# Designing a nanobody against ClpS

The target is the ATP-dependent Clp protease adapter protein ClpS.

Target sequence: MEHMHPDGETEVMDRPPKRKKKIPESPRKFKVIYHNDDFTPMEFVAWSLQVYFSKSEPDANSIMLEVHKQGKAIVGVYDHQIAESKIYDVTESAREYDFPLRVTGEPE

Starting nanobody, numbered sequentially along the chain: EVQLLESGGGLVQPGGSLRLSCAASGRIGDIMNMGWFRQAPGKGREFVATIVWSSGKTYYGDSVKGRFTISRDNSKNTAYLQMNSLRAEDTAVYYCAALIGRFRSGGRRDVYAYWGQGTQVTVSS

Structure prediction before any mutation:
């Protein structure tokens, strides 16, 4: 009983069903998004954009202000693995200083 | 008041090496990161390398990864950038940068960025 039936799944509540091909078939691009909070200093946000996302100083400042004023901002669009790596690195950096900065990835 | 004292620039042939130093002095709070950015003629300032002061974890720009190594000496408040396998495209003014935290009452931390004056690195045959 340990091995399931040919149809695989009883699955069923945790089954990744086959997906219809309406989703992009090539490597997906992911939007990386910074979210505003009341505790992460704006100077750290701007710094982190330059360090982890290769933003110029003017662009980093512009994105930081958008995060502050609009509650979030798209930082850039990257391949899935690159986005995950950058999100991990910036999040680890923020947590070193007890900043709750939230950075997420969404499929484009 | 924090000052960043930079040294180690110069002229070097392709394939050569240089070591940059950046020493923080003055009213130093909590050094969070130290590192380098660079600016080539006609280009914007580009991230090169940084080191997280507490953990020693390092991050590099894609164009220098594998060739440059950043390190620190906590007792001297100094970071070092070892630049190996230098190429003509590494020619730039290199700016030391530091992110400094200052604790305030209530447990909050203000954060300030400080920049050095820059040192020229020229890679030319």

All structures here, and every verdict on whether binding rises or falls, are computed predictions that no measurement has confirmed.

## CDR3 and its neighbors around target Trp47 and Pro41

What happens with serine in place of Leu99 and arginine in place of Tyr112, both in the binder's CDR3 loop?

The variant ranks far lower than the starting design. Leu99 rested against target Trp47, while Tyr112 only grazed target Glu43. No reliable complex emerges after the swaps. A small polar serine is probably poor cover for a tryptophan ring, though the arginine may share the blame.

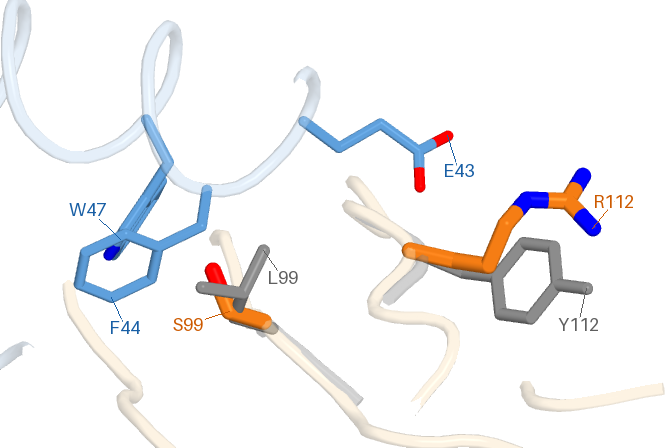
Serine in place of Leu99 and arginine in place of Tyr112 near target Glu43, Phe44 and Trp47, with old side chains gray, new ones orange and target residues blue. Only one of the repeated predictions is pictured each time, with dashes for its possible hydrogen bonds; only those that persist from model to model count as bonds in the text.

How does the binder fare with valine in place of Thr50 and leucine in place of Lys57 in CDR2, plus histidine in place of Leu99?

It is far inferior to the start by the score, and its placement becomes uncertain. Thr50 had only brushed target Trp47 and Val51, and Lys57 target Glu92. Leu99 made the only firm contact of the three, so the more polar histidine is a reasonable suspect.

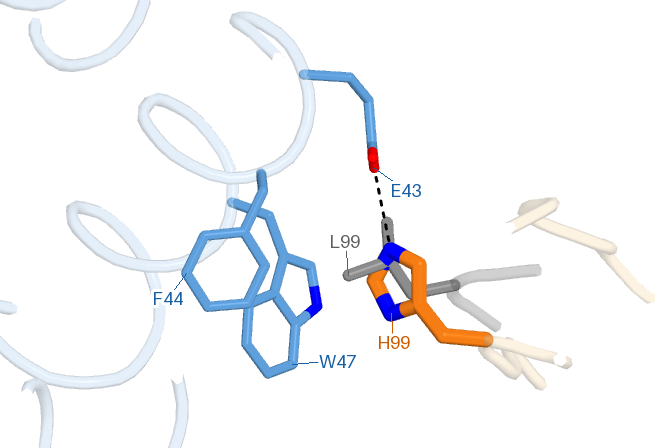
Histidine in place of Leu99, with target Glu43, Phe44 and Trp47.

What about glutamate in place of Trp53 in CDR2, with valine in place of Ala98 and glutamate in place of Leu99 in CDR3?

Relative to the start, these swaps are predicted to destabilize the complex greatly. Position 53 still skims target Tyr97, and position 98 still has no lasting contact. Glu99 stays against target Trp47, plausibly at the cost of burying a charge. Elsewhere, binder Arg108 gains target Phe39, but Val52 leaves target Glu96 and Ala113 loses its backbone hydrogen bond to target Glu43.

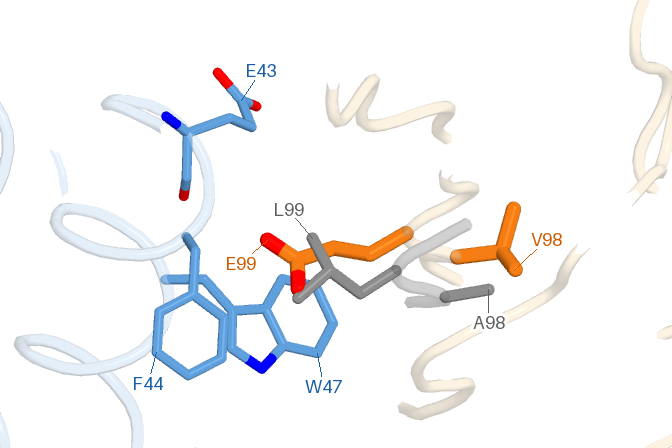
Glutamate in place of Leu99 and valine in place of Ala98, with target Glu43, Phe44 and Trp47.

What does alanine in place of Val111 in CDR3 do?

It ranks higher than the start and becomes the best design so far. Valine lay against target Pro41 and Glu43, whereas alanine keeps only the proline contact. A lost contact does not itself explain a gain, but the smaller side chain may let the loop settle more comfortably.

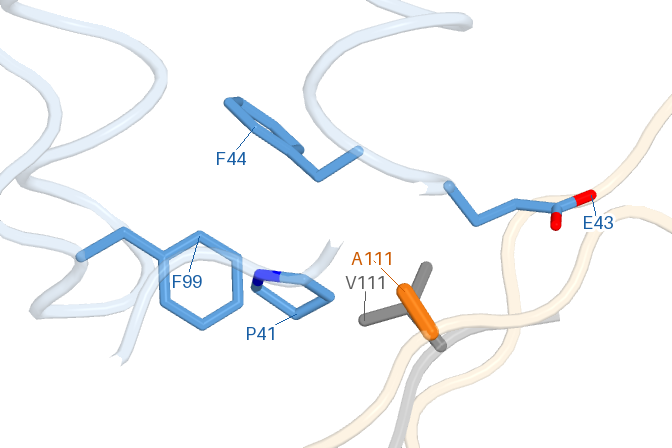
Alanine in place of Val111, with target Pro41, Glu43, Phe44 and Phe99.

With Ala111 carried forward, what follows from arginine in place of Lys57, phenylalanine in place of Leu99 and isoleucine in place of Tyr112?

The combination is computed to be highly unfavorable. In the best design so far, Lys57 forms a salt bridge with target Glu92, Leu99 nestles against target Phe44 and Trp47, and Tyr112 hardly reaches target Glu43. The variant cannot be placed reliably, even though position 57 stays positive and position 99 hydrophobic. Shape may matter as much as chemical class.

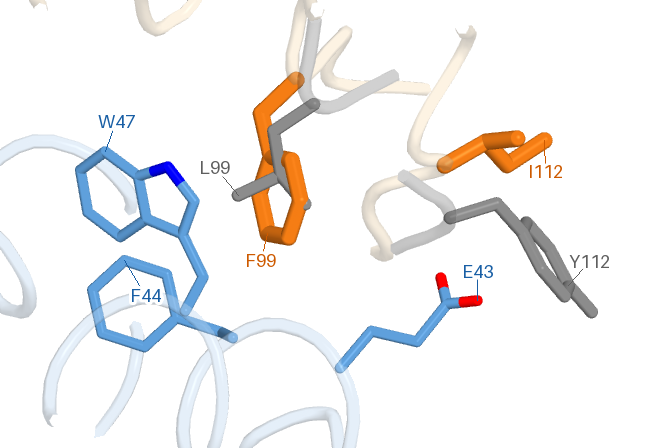
Phenylalanine in place of Leu99 and isoleucine in place of Tyr112, with target Glu43, Phe44 and Trp47.

## The loops around target Tyr97, Phe99 and Phe39

How do lysine in place of Arg109 and serine in place of Asp110, both in CDR3, compare with the best design so far?

The pair ranks lower. Arg109 lay against target Tyr97 and Phe99, and lysine retains only the phenylalanine. Position 110 scarcely meets target Pro41 either way. Arginine's flat guanidinium group may suit these aromatic rings better, although this trial does not separate the two swaps.

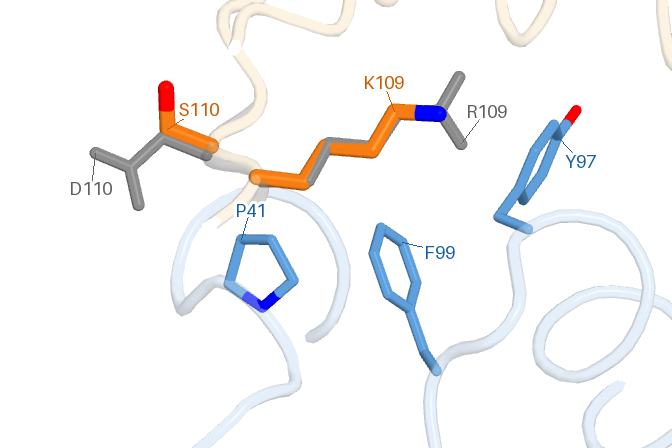
Lysine in place of Arg109 and serine in place of Asp110, with target Pro41, Tyr97 and Phe99.

What comes of tyrosine in place of Asn33 in CDR1, together with lysine in place of Leu99?

The result is far inferior by the score. Asn33 touched target Trp47 and hydrogen-bonded to target Tyr97, while Leu99 covered target Phe44 and Trp47. There is no dependable model of the new contacts, but either added bulk or added charge could disturb this aromatic patch.

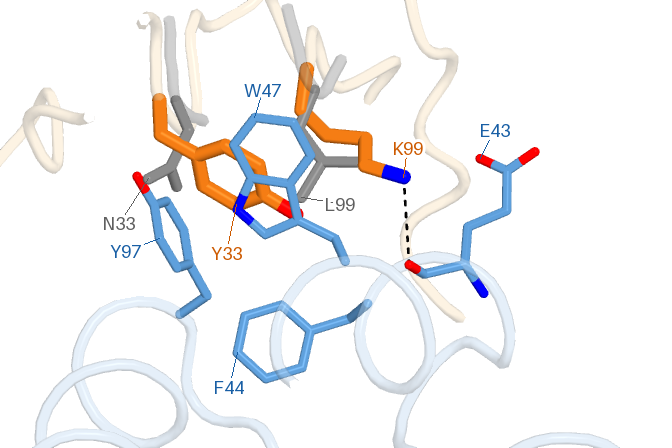
Tyrosine in place of Asn33 and lysine in place of Leu99, with target Glu43, Phe44, Trp47 and Tyr97.

What is the effect of asparagine in place of Arg109 alone?

This swap is predicted to destabilize the complex. Where arginine leaned on target Tyr97 and Phe99, asparagine makes only glancing contact with them and with target Phe39 and Pro41. Binder Ser55 gains a hydrogen bond to target Glu96 as Val52 loses touch with that residue. Asparagine is probably too short to cover the rings.

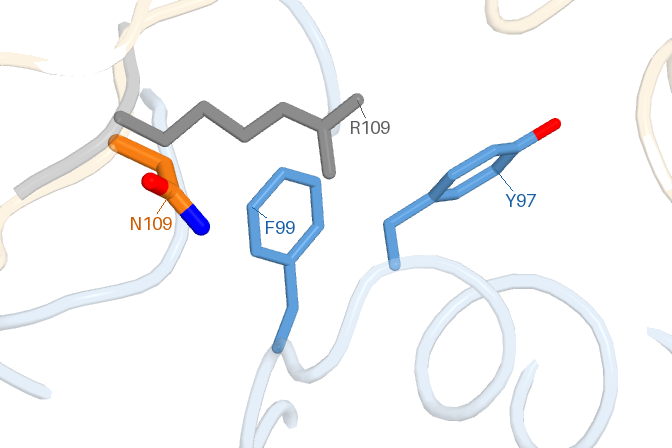
Asparagine in place of Arg109, with target Tyr97 and Phe99.

Where does the binder stand with threonine in place of Ser54 in CDR2, plus aspartate in place of Arg108 and glycine in place of Ala113 in CDR3?

It ranks lower than the best design so far. Position 54 loses its hydrogen bond to target Glu96, though binder Ser55 picks one up. Arg108 bonded to the backbone of target Asp38 and rested on target Phe39, which aspartate merely grazes. Gly113 keeps the backbone bond to target Glu43 but lacks alanine's packing. Any of these losses could contribute.

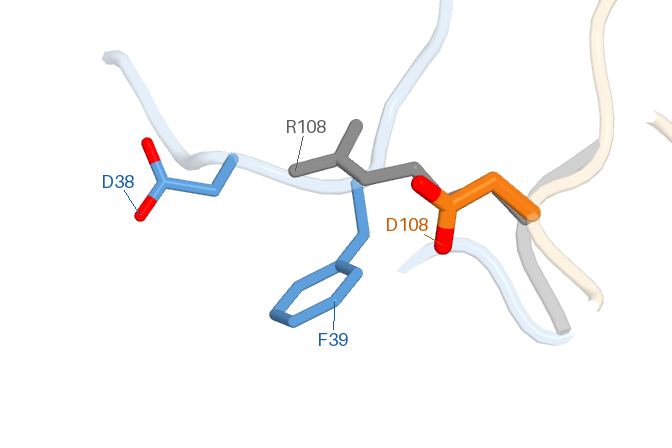
Aspartate in place of Arg108, with target Asp38 and Phe39.

## The target helices bearing Trp47 and Glu96

What results from histidine in place of Asn33 in CDR1 and arginine in place of Ser55 in CDR2?

The design ranks about level, and neither swap is kept. Histidine stays on target Trp47 but lacks asparagine's hydrogen bond to target Tyr97. Ser55 hardly reached target Glu96, whereas arginine forms salt bridges with target Glu92 and Glu96. Binder Lys57 also pairs with target Asp89, while Val52 slips off target Glu96. The gains and losses may cancel, or exposed salt bridges may be worth little here.

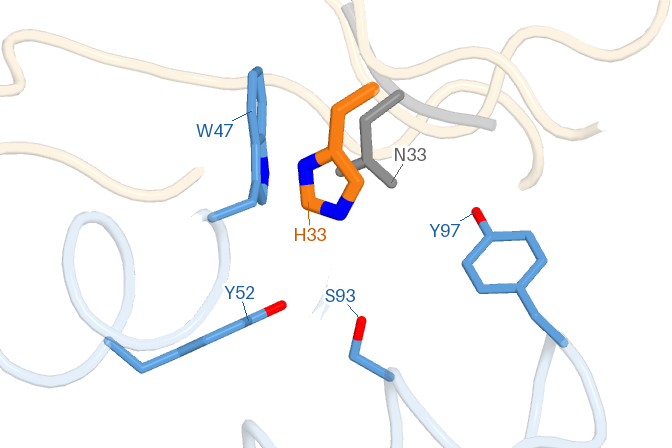
Histidine in place of Asn33, with target Trp47, Tyr52, Ser93 and Tyr97.

Within CDR3, what about phenylalanine in place of Leu99, glutamine in place of Arg108 and glycine in place of Tyr112?

This trial is computed to be strongly unfavorable. The new phenylalanine adds target Glu43 to leucine's partners, Gln108 largely lets go of target Asp38 and Phe39, and position 112 remains marginal. Binder Met32 gains target Phe44, and Lys57 and Arg102 form salt bridges with target Asp89 and Glu43, respectively. However, Asn33 loses its bond to target Tyr97, and Val52 and Ala111 lose their packing. The new contacts may reflect a shifted, poorer fit.

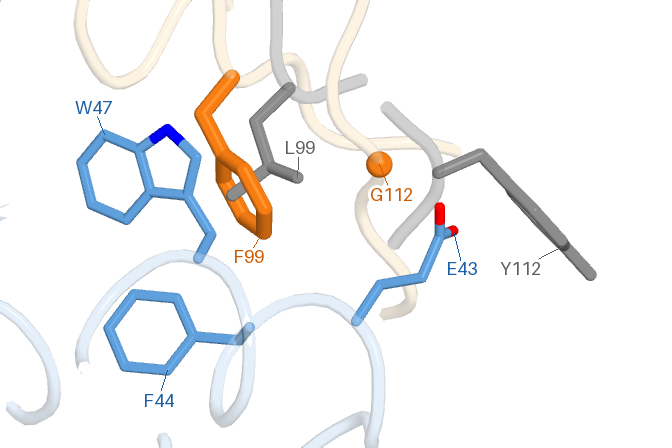
Phenylalanine in place of Leu99 and glycine in place of Tyr112, with target Glu43, Phe44 and Trp47.

How do alanine in place of Val52 and histidine in place of Ser55, both in CDR2, perform?

They are roughly equivalent by the score to the best design so far, which stays in place. Valine's packing against target Glu96 gives way to faint contact with target Glu96 and Tyr97, and His55 finds no steady partner. Binder Tyr59 gains target Val51. This part of CDR2 seems fairly tolerant.

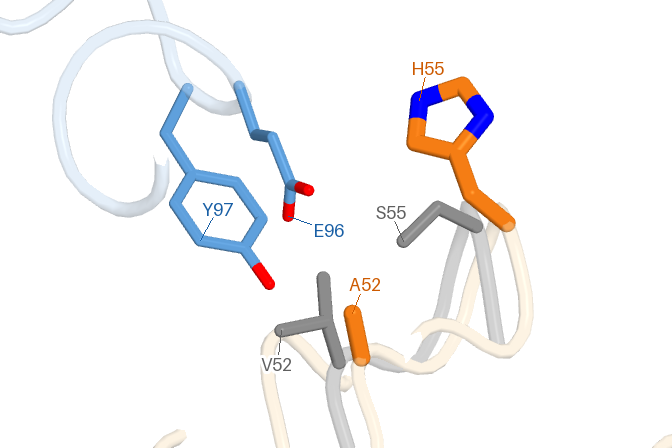
Alanine in place of Val52 and histidine in place of Ser55, with target Glu96 and Tyr97.

What if the binder has asparagine in place of Val52, glutamate in place of Asp110 and threonine in place of Ala113?

These swaps are predicted to stabilize the complex, and all three are carried forward. Asn52 trades valine's contact with target Glu96 for a hydrogen bond to target Tyr97. Thr113, which has both a hydroxyl and a methyl group, hydrogen-bonds to target Glu43 and lies against it and target Trp47. Position 110 still only skims target Pro41.

The new contacts may outweigh the loss of Ser54's bond to target Glu96 and Arg109's packing against target Tyr97, but no single swap can take the credit.

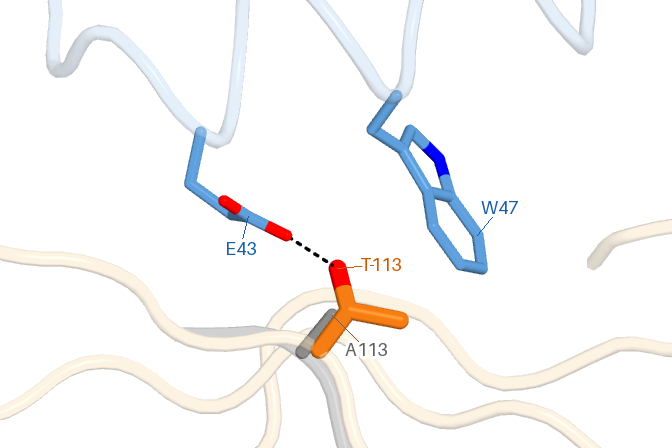
Threonine in place of Ala113, with target Glu43 and Trp47.

## The charged side chains of CDR2 and CDR3

On this background, what do arginine in place of Lys57 and lysine in place of Arg109 do?

They rank far lower, despite preserving both charges. Lys57 formed salt bridges with target Glu92 and Glu96, and Arg109 rested on target Phe99. The variant has no trustworthy bound arrangement, so its contacts cannot reveal the cause.

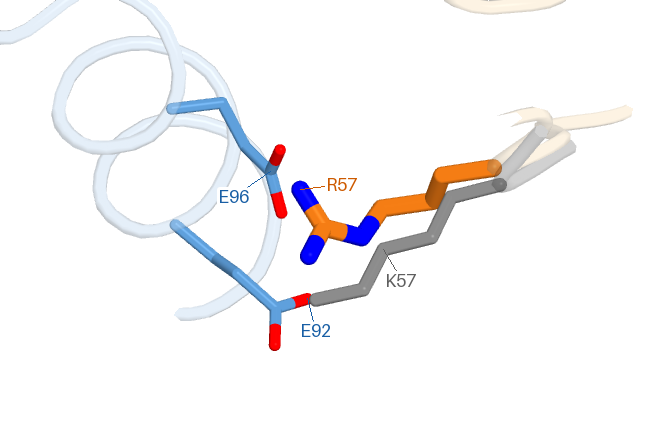
Arginine in place of Lys57, laid onto the earlier design's pose, with target Glu92 and Glu96.

What happens with lysine in place of both Arg108 and Arg109?

A large destabilization of the complex is predicted, and the binder's position is unresolved. Arg108 had hydrogen-bonded to the backbone of target Asp38, while Arg109 covered target Phe99. Lysine keeps the charge but lacks the broad, flat tip that may serve these contacts.

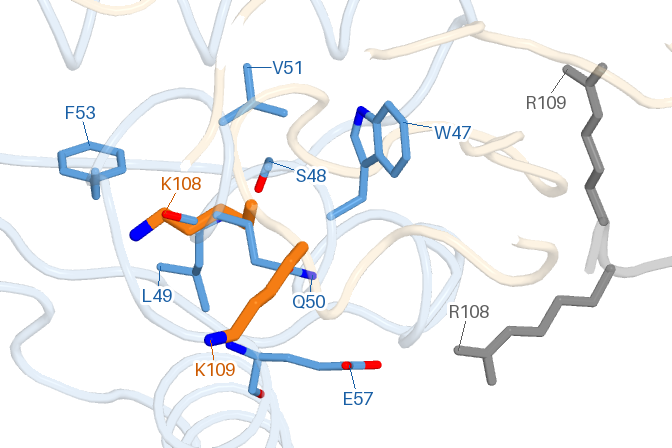
Lysine in place of Arg108 and Arg109, laid onto the earlier design's pose, with target residues including Trp47, Gln50, Val51 and Glu57.

How does the binder fare with arginine in place of Lys57, lysine in place of Arg109 and serine in place of Glu110?

It ranks about the same as the best design so far and is not adopted. Arg57 maintains the salt bridges to target Glu92 and Glu96, while Lys109 exchanges target Phe99 for a backbone-to-backbone hydrogen bond with target Phe39. Binder Arg108 gains target Phe39 and the backbone of target Asp37, and Leu99 gains target Glu43.

Only Ser110 distinguishes this variant from the much poorer one with just Arg57 and Lys109. Since serine, like glutamate, hardly meets target Pro41, it may compensate by letting the loop rearrange.

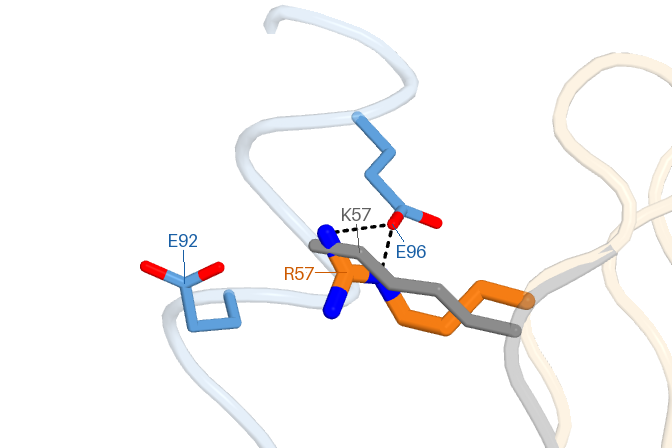
Arginine in place of Lys57, with target Glu92 and Glu96.

What does lysine in place of Arg109 do on its own?

It is far inferior by the score, and no credible complex is modelled. This isolates the swap as harmful while Glu110 is its neighbor. Positive charge alone seems unable to replace arginine's fit against target Phe99.

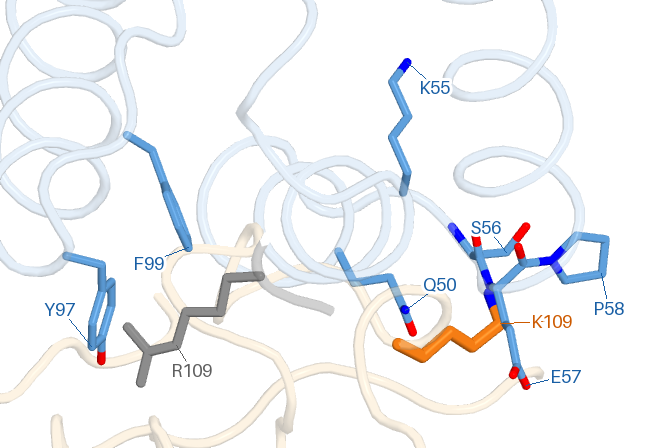
Lysine in place of Arg109, laid onto the earlier design's pose, with target residues including Gln50, Glu57, Tyr97 and Phe99.

## CDR1 and the first part of CDR3

What follows from alanine in place of Asn33 in CDR1 and leucine in place of Gly101 in CDR3?

The pair is computed to be favorable and joins the best design so far. Ala33 stays against target Trp47 without the hydrogen bond to target Tyr97, and Leu101 reaches target Phe99, where glycine had no stable contact. Binder Met32 gains target Phe44, Thr50 gains target Val51, and framework Arg45 forms a salt bridge with target Glu57. Asn52 loses its own bond to target Tyr97. Broader hydrophobic packing may repay the lost hydrogen bonds, though neither swap is tested alone.

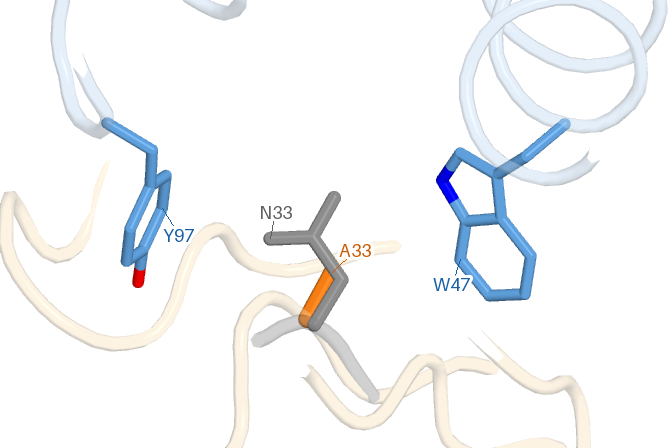
Alanine in place of Asn33, with target Trp47 and Tyr97.

What is the effect of tryptophan in place of Ala97, at the base of CDR3?

The design ranks far lower. The new tryptophan touches target Trp47, as alanine did, but binder Phe37 and Thr113 both lose their contact with that ring. The bulky side chain probably crowds its neighbors away from a site that alanine lets them share.

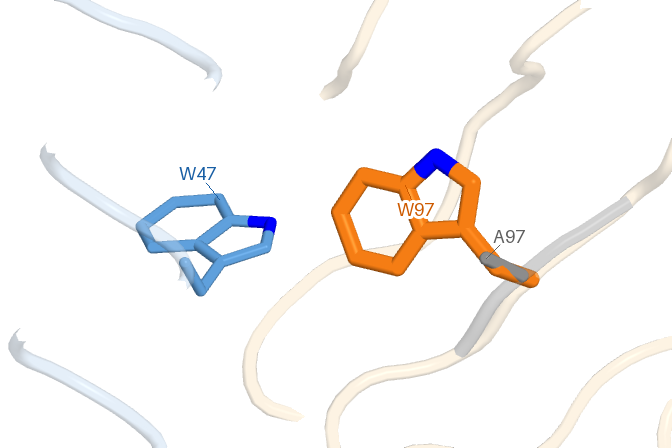
Tryptophan in place of Ala97, with target Trp47.

## The whole interface

The overall best design has alanine in place of Asn33, asparagine in place of Val52, leucine in place of Gly101, glutamate in place of Asp110, alanine in place of Val111 and threonine in place of Ala113. It ranks far higher than the start, and its interface is predicted with confidence.

Final sequence: EVQLLESGGGLVQPGGSLRLSCAASGRIGDIMAMGWFRQAPGKGREFVATINWSSGKTYYGDSVKGRFTISRDNSKNTAYLQMNSLRAEDTAVYYCAALILRFRSGGRREAYTYWGQGTQVTVSS

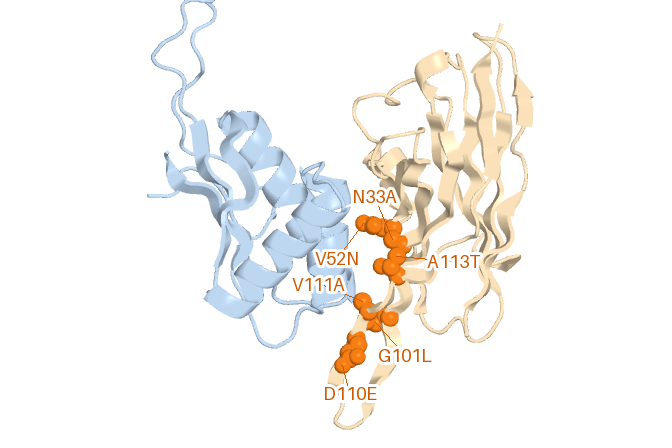
The whole final complex, with the target pale blue, the binder pale orange and side chains that differ from the start as orange spheres.

The predictions favor a binder that covers the target's aromatic patch with closely fitting, mostly nonpolar side chains. Target Trp47 is surrounded by binder Ala33, Phe37, Ala97, Leu99 and Thr113, while binder Met32 and Leu101 between them extend the cover over target Phe44, Tyr97 and Phe99. Alanine is preferred to the larger residues tried at binder positions 97 and 111. Leucine is the safest choice at 99: every variant replacing it ranks far lower, although each also carries other swaps.

Around that patch, the models favor binder Arg109 against target Phe99 and a hydrogen bond from Thr113 to target Glu43. CDR2 offers polar groups to the acidic helix, with Asn52 bonding to target Ser93 and Glu96, Ser55 bonding to target Glu96, and Lys57 pairing with target Glu92. Binder Phe47, Thr50 and Tyr59 cover target Val51.

The predictions argue against bulk at binder position 97, against polar, charged or aromatic replacements for Leu99, and against asparagine or lysine as a lone swap for Arg109. Extra salt bridges do not reliably raise a design's rank, so they are best pursued where the packing on the target's aromatic rings stays intact.